Side-chain replacements in a nanobody against a Rhizobium siderophore reductase

The nanobody covered a patch of the NADPH-dependent ferric siderophore reductase from Rhizobium where beta strands lie beside a helix, mixing greasy side chains with polar groups and exposed backbone. All structures and binding outcomes here were computational estimates, and none was measured.

Target: MVATDFDWYLLVGDETALAAIGRRLEELPASAHALVVAEVAGPEEEQALESKARLTTLWLHRSAAPAGTTDQLDQALRGLTLPVGDGYVWIACETLIAKRLRAIMVDERQHPKAWIIAAAGYWKRGQADFHETHGD

Starting nanobody: QVQLVESGGGLVRTGGSLRLSCAASGSISSMFLSKWYRQAPGLQREWIATIFTGGSTYYASSVEGRFTGSRENEETVYLYLNNLEPEDTAVYYCEVFIKKSLRYYWGQGTQVTVSS

Co-folded model of the target and the binder:
């Protein structure tokens, strides 16, 4: 369970990832700090997230804009203050967005590649059933 | 111990304009982003705008093209409301996410009333 050995966890996604994010949060130890960055249509799409870990949730809203058509997640990852210590990053977004966000973490934030996972893409814009691995 | 104060609301006729401001009091040093919401009596809160420290802005479709957000400095943001309509009548709230503390802070709201 490599993912439980970190000081902090960053979980990123849209509404389609919220259930998986919730399950991941349930696994985290009380000693960790979990940061969730989630883009949803509006406040009505937010879900109550709970964890034993200290939980910080940044909700982003896009209103009627289609999922995957904004760069709000990019802006958030560029500027978000990351906690001290070792961190694990999980990106559960549309394939092209996930690649972009991973590049931000690696190239701009200089986060270790081995501590970033982009879960197999839930969808690619224009396709209904798609999986892609972003691992090294 | 940090407080946000919204101001600039008031009564305006249809087609009019207002400038709302959201100013920090206390020791907030650095906003990461700010959001504007509104809530009319008996309705759910509606998100209307997000302004990142870097200047990127995002708007709900209900206000896009009419409302403009901007950041004045590290402690103050503005929301310009143009071409107001009676359905824009609401209490407007700002919320900020502080870069260093990773915490949200909310204001008490400012009333905007648009008459026909």
């Amino acid at each position: 369970m490599v993912a439980t050995d970190f000081d902090w966890y960053l979980l990123v996604g849209d509404e389609t990832a919220l259930a998986a994010i919730g399950r991941r949060l349930e696994e985290l130890p009380a000693s960790a700090h979990a940061l969730v960055v989630a883009e949803v249509a509006g406040p009505e799409e937010e879900q109550a997230l709970e964890s034993k870990a200290r939980l910080t949730t940044l909700w982003l809203h896009r209103s009627a804009a289609p999922a995957g058509t904004t760069d709000q997640l990019d802006q958030a990852l560029r500027g978000l203050t990351l906690p001290v210590g070792d961190g694990y990053v999980w990106i559960a977004c549309e394939t092209l967005i996930a690649k972009r966000l991973r590049a931000i973490m690696v190239d701009e934030r200089q986060h270790p590649k081995a501590w970033i996972i982009a879960a197999a893409g839930y969808w690619k814009r224009g396709q209904a059933d798609f999986h892609e691995t972003h691992g090294d | 111990q940090v407080q946000l104060v919204e101001s600039g609301g008031g009564l305006v006729r249809t087609g009019g304009s207002l400038r709302l401001s959201c100013a920090a009091s206390g020791s907030i040093s650095s906003m990461f982003l700010s959001k504007w919401y509104r809530q009319a009596p008996g309705l759910q809160r509606e998100w209307i705008a997000t302004i990142f420290t870097g200047g990127s802005t995002y708007y709900a479709s209900s206000v896009e093209g009419r409302f403009t957000g901007s950041r004045e400095n590290e402690e103050t943001v503005y929301l310009y409301l143009n071409n107001l309509e009676p359905e824009d009548t609401a209490v407007y709230y700002c919320e900020v996410f502080i870069k260093k503390s990773l915490r949200y802070y909310w204001g008490q709201g400012t009333q905007v009333t648009v008459s026909s």

Numbering runs sequentially along each chain, without an antibody scheme. Replacements always refer to the binder, and the parent sequence means the best design up to that point.

1. L33Q+F52Y+Y58H+Y104K. Binder L33 and Y104 had touched target L58, with Y104 also hydrogen-bonding to the strand backbone, while binder F52 and Y58 met the helix region. The predicted interaction lost a great deal of strength against the parent sequence. No reliable pose emerged, so no single replacement could be blamed.

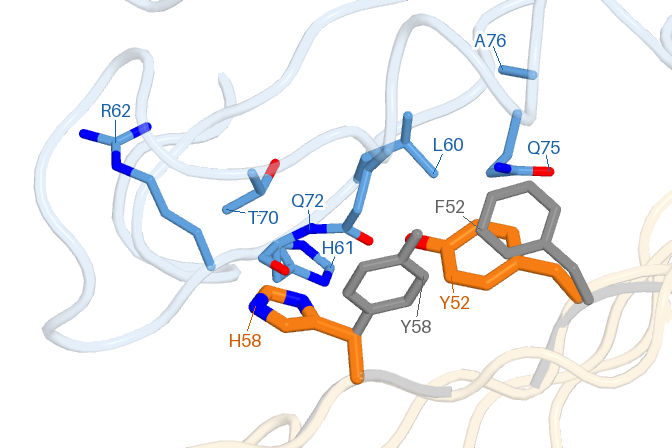
F52Y and Y58H overlaid on the parent's pose near target Q72, Q75 and A76, with old side chains gray, new ones orange and target residues blue. Throughout, dashed lines are the polar contacts of just the one model drawn; a bond that most other predictions lack is treated as absent in the text.

2. L33M+F52L. The leucine had rested on target L58, and the phenylalanine on target Q75 and A76. The outcome was a large predicted loss of binding. The mutant could not be placed with confidence although both side chains stayed hydrophobic, suggesting that shape mattered too.

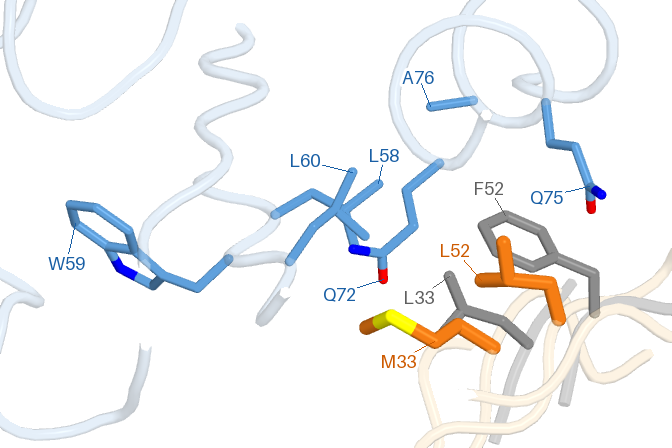
F52L and L33M near target L58, Q75 and A76.

3. G54S+K99Q. Binder G54 had no steady contact, and K99 hydrogen-bonded through its backbone to target T81. Predicted binding went up, and this mutant became the parent sequence. The serine hydrogen-bonded to target Q75, while the glutamine bonded to the backbone of target G79 and T81 and to the T81 side chain. Neutral polar groups probably suited these partners, though the two contributions were not separated.

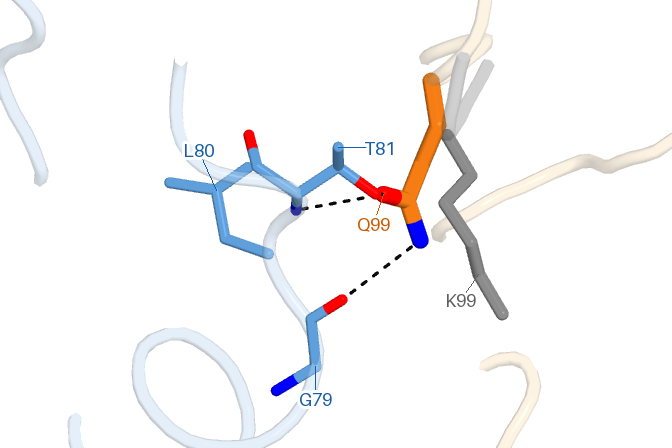
K99Q beside target G79, L80 and T81.

4. Y58T+F97V. The tyrosine had hydrogen-bonded to target D71 and lain against D71 and Q72, while the phenylalanine covered target T56 and L58. The pair left the nanobody a much weaker binder in the prediction. Threonine only grazed D71, apparently too short for the hydrogen bond, and valine kept just L58.

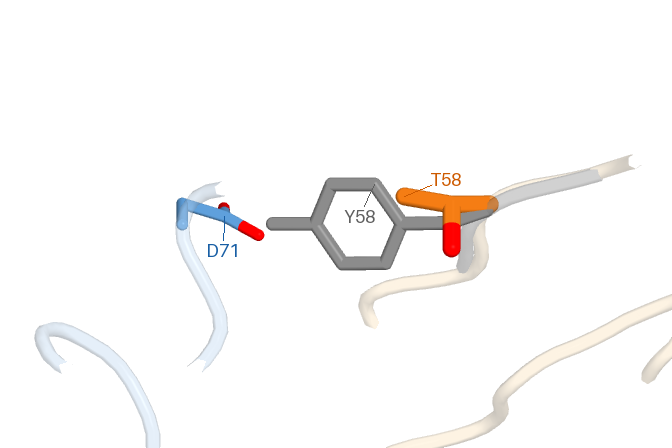
Y58T near target D71, with the old binder overlaid on the new pose.

5. F52L+Y58K. These CDR2 rings had together covered target D71, Q72, Q75 and A76. The modelled complex seemed far more loosely bound and had no dependable pose. Lysine might in principle pair with an aspartate, but any such attraction apparently could not make up for losing both rings.

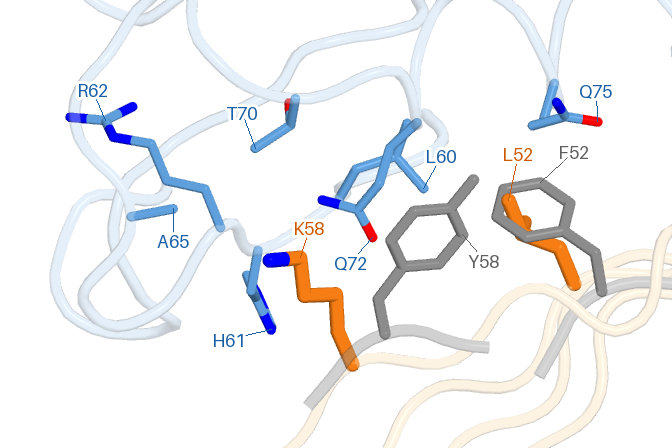
Y58K and F52L near target R62, Q72 and Q75.

6. F32Q+Y58N. Binder F32 had nestled among target L58, A76, G79 and L80, and binder Y58 bonded to target D71. The predicted interaction weakened sharply, leaving the pose uncertain. A polar amide was probably a poor match for the greasy patch under F32, although losing the tyrosine could also explain it.

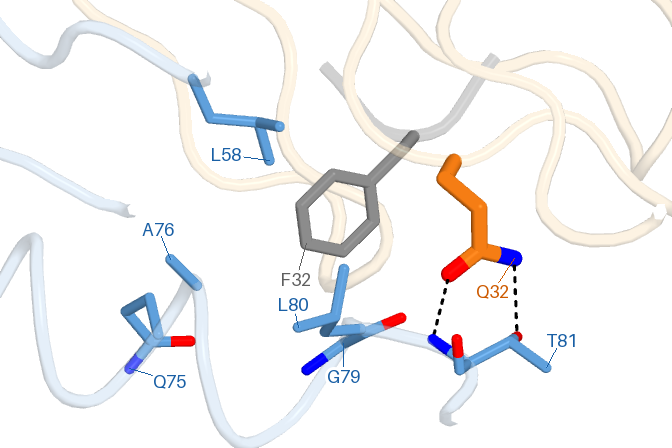
F32Q among target L58, A76, G79 and L80.

7. F97M+Y104K. Both rings had touched target L58, with F97 also reaching target T56 and Y104 bonding to the backbone of target T57 and W59. The result was a predicted loss of binding. Methionine kept only L58 and lysine only the T57 bond, while binder Q99 lost its bond to the target T81 backbone. The combined losses may have been responsible.

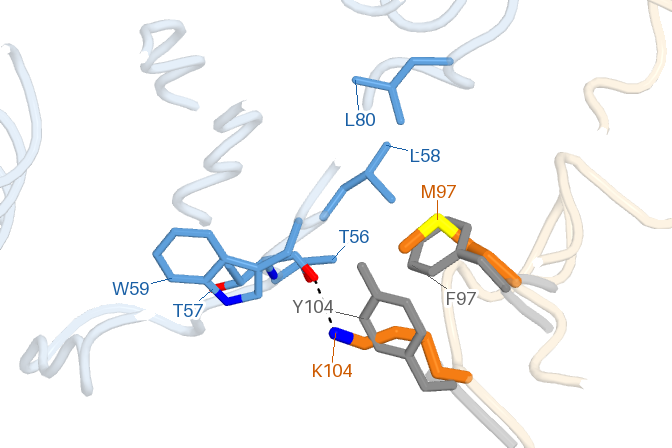
Y104K and F97M along target T56, T57, L58 and W59.

8. F32K+F97T. The two phenylalanines had shared target L58, with F32 extending to target A76, G79 and L80. Computed binding fell far below that of the parent sequence, and no trustworthy pose was found. Burying a lysine's charge against leucines would be costly, which offered a likely reason.

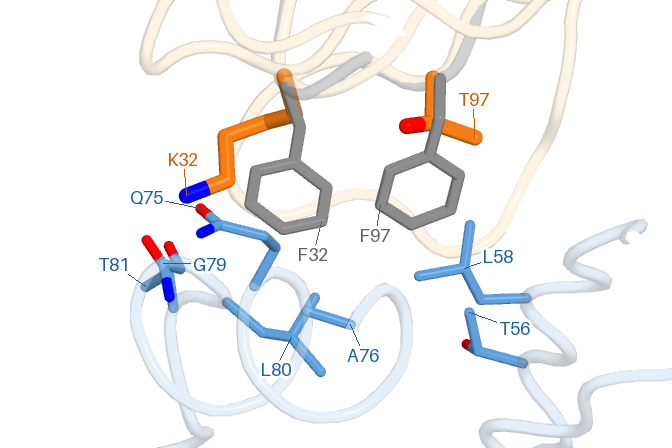
F32K and F97T overlaid on the parent's pose near target T56, L58 and L80.

9. S54N+S56Y+Y58W+Q99I. Both serines had contacted target Q75, while binder Y58 bonded to target D71 and Q99 to target G79 and T81. This left a much weaker predicted binder. Asparagine kept the Q75 bond and the new tyrosine took over D71, but tryptophan lay against target R62, T70 and Q72, and isoleucine could not retain the glutamine's bonds. Binder framework residues Y37 and W47 also lost contacts, perhaps because the added bulk shifted the fit.

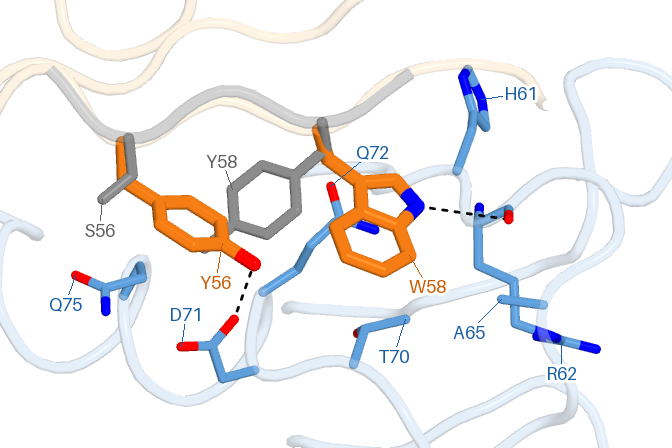
Y58W and S56Y near target R62, T70, D71, Q72 and Q75.

10. F97S+S101F. Binder F97 had covered target T56 and L58, and S101 only brushed target R54. The modelled complex seemed about as tightly bound as before, and the parent sequence stayed. The new serine merely grazed L58 and the new phenylalanine T56. The contacts did not explain this tolerance, but a ring at binder position 97 was evidently not always needed.

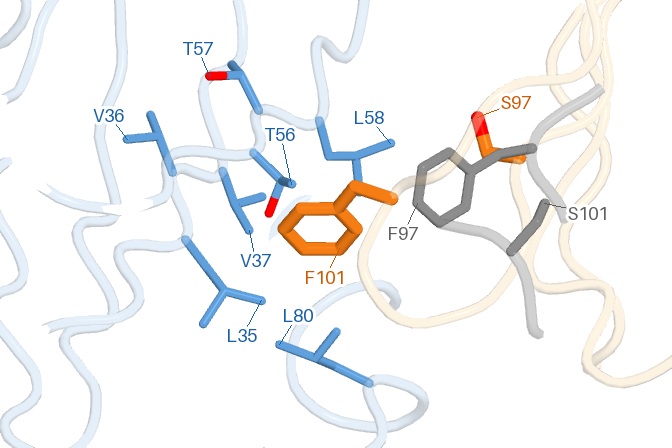
S101F and F97S near target T56 and L58, with the old binder overlaid on the new pose.

11. S56A+Y104Q. The serine had leaned on target Q75, and the tyrosine had touched target L58 and bonded to the T57 and W59 backbone. The predicted interaction gained strength, and both replacements were carried forward. Alanine still touched Q75, glutamine kept only the T57 bond, and binder F97 now reached target L80. Lysine had kept the same bond in mutant 7, so that bond could not explain the gain, whereas better F97 packing might.

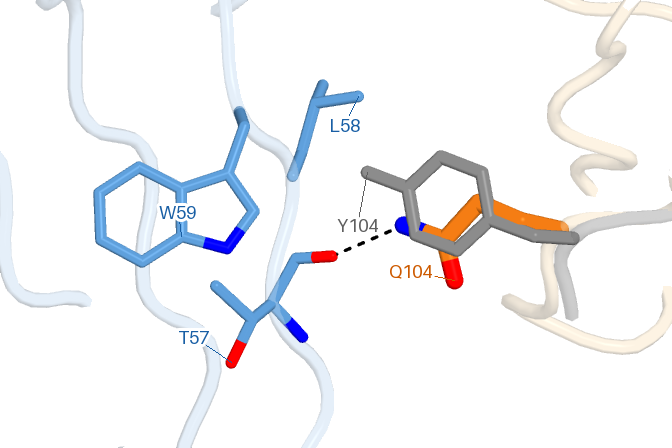
Y104Q beside target T57, L58 and W59.

12. F32Y+F52W+Y58L+L102Q. Binder F32 had occupied the greasy patch, F52 and Y58 covered the helix region, and L102 skimmed target L35, L80 and their neighbours. A large loss of binding was predicted, with no convincing pose. Keeping aromatics at binder positions 32 and 52 was not enough, possibly because they were larger or because the tyrosine at 58 was gone.

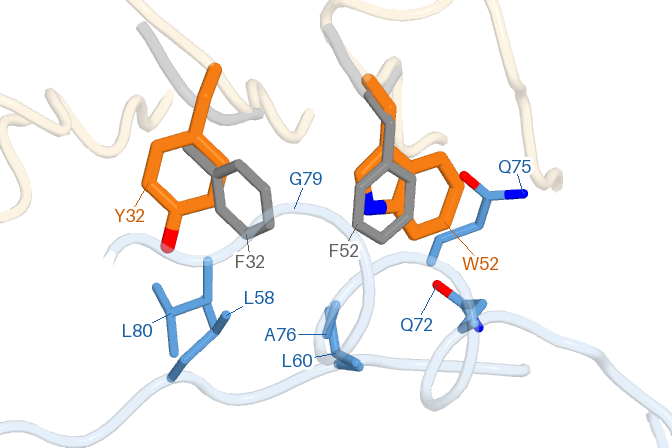
F32Y and F52W overlaid on the parent's pose near target L58, Q75, A76 and L80.

13. L33I+S54T+F97Q+L102T. Binder L33 and F97 had rested on target L58, S54 bonded to target Q75, and L102 made only glancing contacts. Predicted binding dropped steeply. The first two replacements preserved their contacts, but glutamine scarcely met the strand and T102 settled against target R54. CDR3 may have lost its hold around target L80, though mutant 10 argued against blaming the missing ring alone.

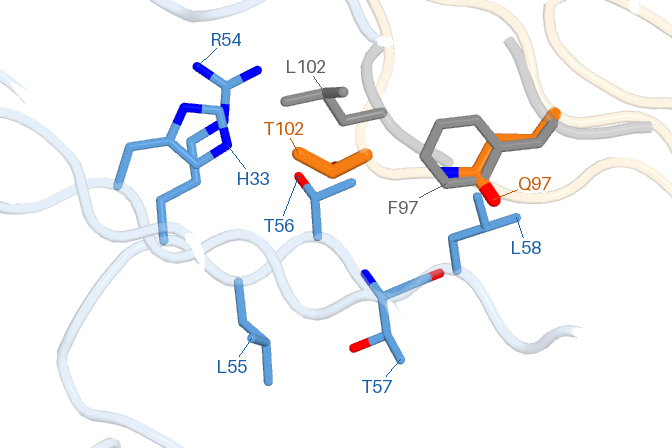
L102T and F97Q near target R54, T56 and L58, with the old binder overlaid on the new pose.

14. Y58L+F97Y. The tyrosine had bonded to target D71 and touched Q72 and Q75, while the phenylalanine spanned target T56, L58 and L80. The nanobody came out a far weaker predicted binder. Leucine touched target R62 and Q72 but had no hydroxyl for D71. Y97 gained a bond to the target T57 backbone and gave up T56 and L80, so lost contacts probably outweighed the new ones.

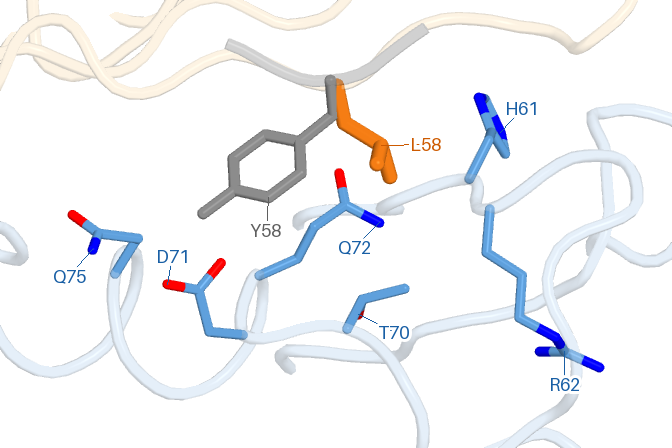
Y58L near target R62, D71, Q72 and Q75.

15. F32D+F52Y+S54G+Y58D. Binder F32 had sat against target L58 and L80, and the other three had contacted the stretch from target D71 to A76. The modelled complex seemed much more loosely bound, and its pose was unresolved. One aspartate would have faced greasy residues and the other the like-charged D71, both probably unfavourable.

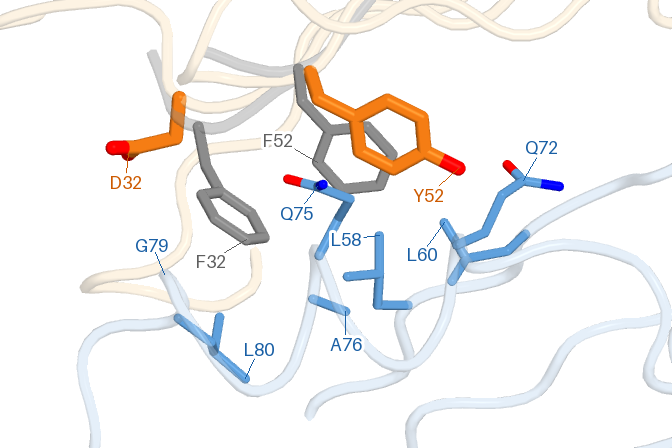
F52Y and F32D overlaid on the parent's pose near target L58, Q75, A76 and L80.

16. I28G+M31F+S34A+L102H. The three CDR1 residues had no steady target contact, and binder L102 only skimmed the surface. The predicted interaction gained strength over the parent sequence, and all four replacements were kept. Histidine lay against target L35, T56 and L80 and bonded to the T81 backbone, plausibly helped by a ring that can both pack and hydrogen-bond. The CDR1 replacements still made no steady contact but could have helped through loop shape.

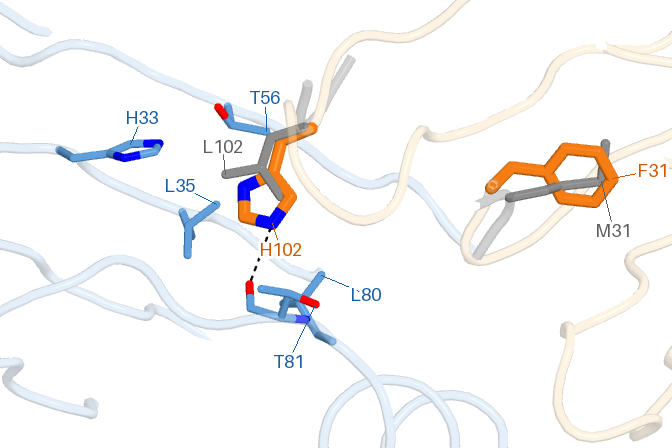
L102H and M31F, with target L35, T56, L80 and T81.

Mutant 16 was the best overall, with a confidently modelled interface and much stronger predicted binding than the start. It carried I28G+M31F+S34A+G54S+S56A+K99Q+L102H+Y104Q.

Final nanobody: QVQLVESGGGLVRTGGSLRLSCAASGSGSSFFLAKWYRQAPGLQREWIATIFTSGATYYASSVEGRFTGSRENEETVYLYLNNLEPEDTAVYYCEVFIQKSHRQYWGQGTQVTVSS

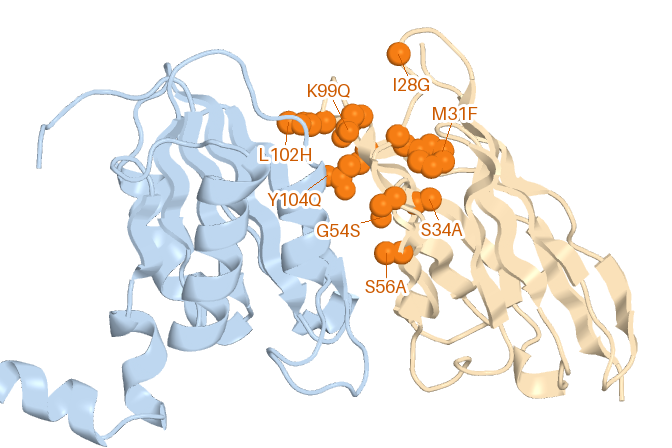
The final complex, with the target pale blue, the binder pale orange and side chains that differ from the start as orange spheres.

The predictions favoured keeping a hydrophobic centre: binder F32 among target L58, A76, G79 and L80, binder L33 on target L58, and binder F52 on target Q75 and A76. They also favoured tyrosine at binder position 58, able to cover target Q72 while bonding to D71. Every mutant that altered one of these four fared far worse, although always with other replacements present. Binder K35, Y37, W47 and S61 also met the target but were never varied.

Around that centre, the predictions favoured small side chains at binder positions 54 and 56 beside target Q75, with serine at 54 supplying a hydrogen bond. In CDR3 they favoured Q99 and H102 near target T81, and Q104 along the target T57 backbone. Phenylalanine remained the best-supported choice at binder position 97, though serine was tolerated alongside S101F. The changes to avoid, on these predictions, were polar or charged groups on the greasy patch, extra bulk in CDR2, and even conservative swaps of the central rings.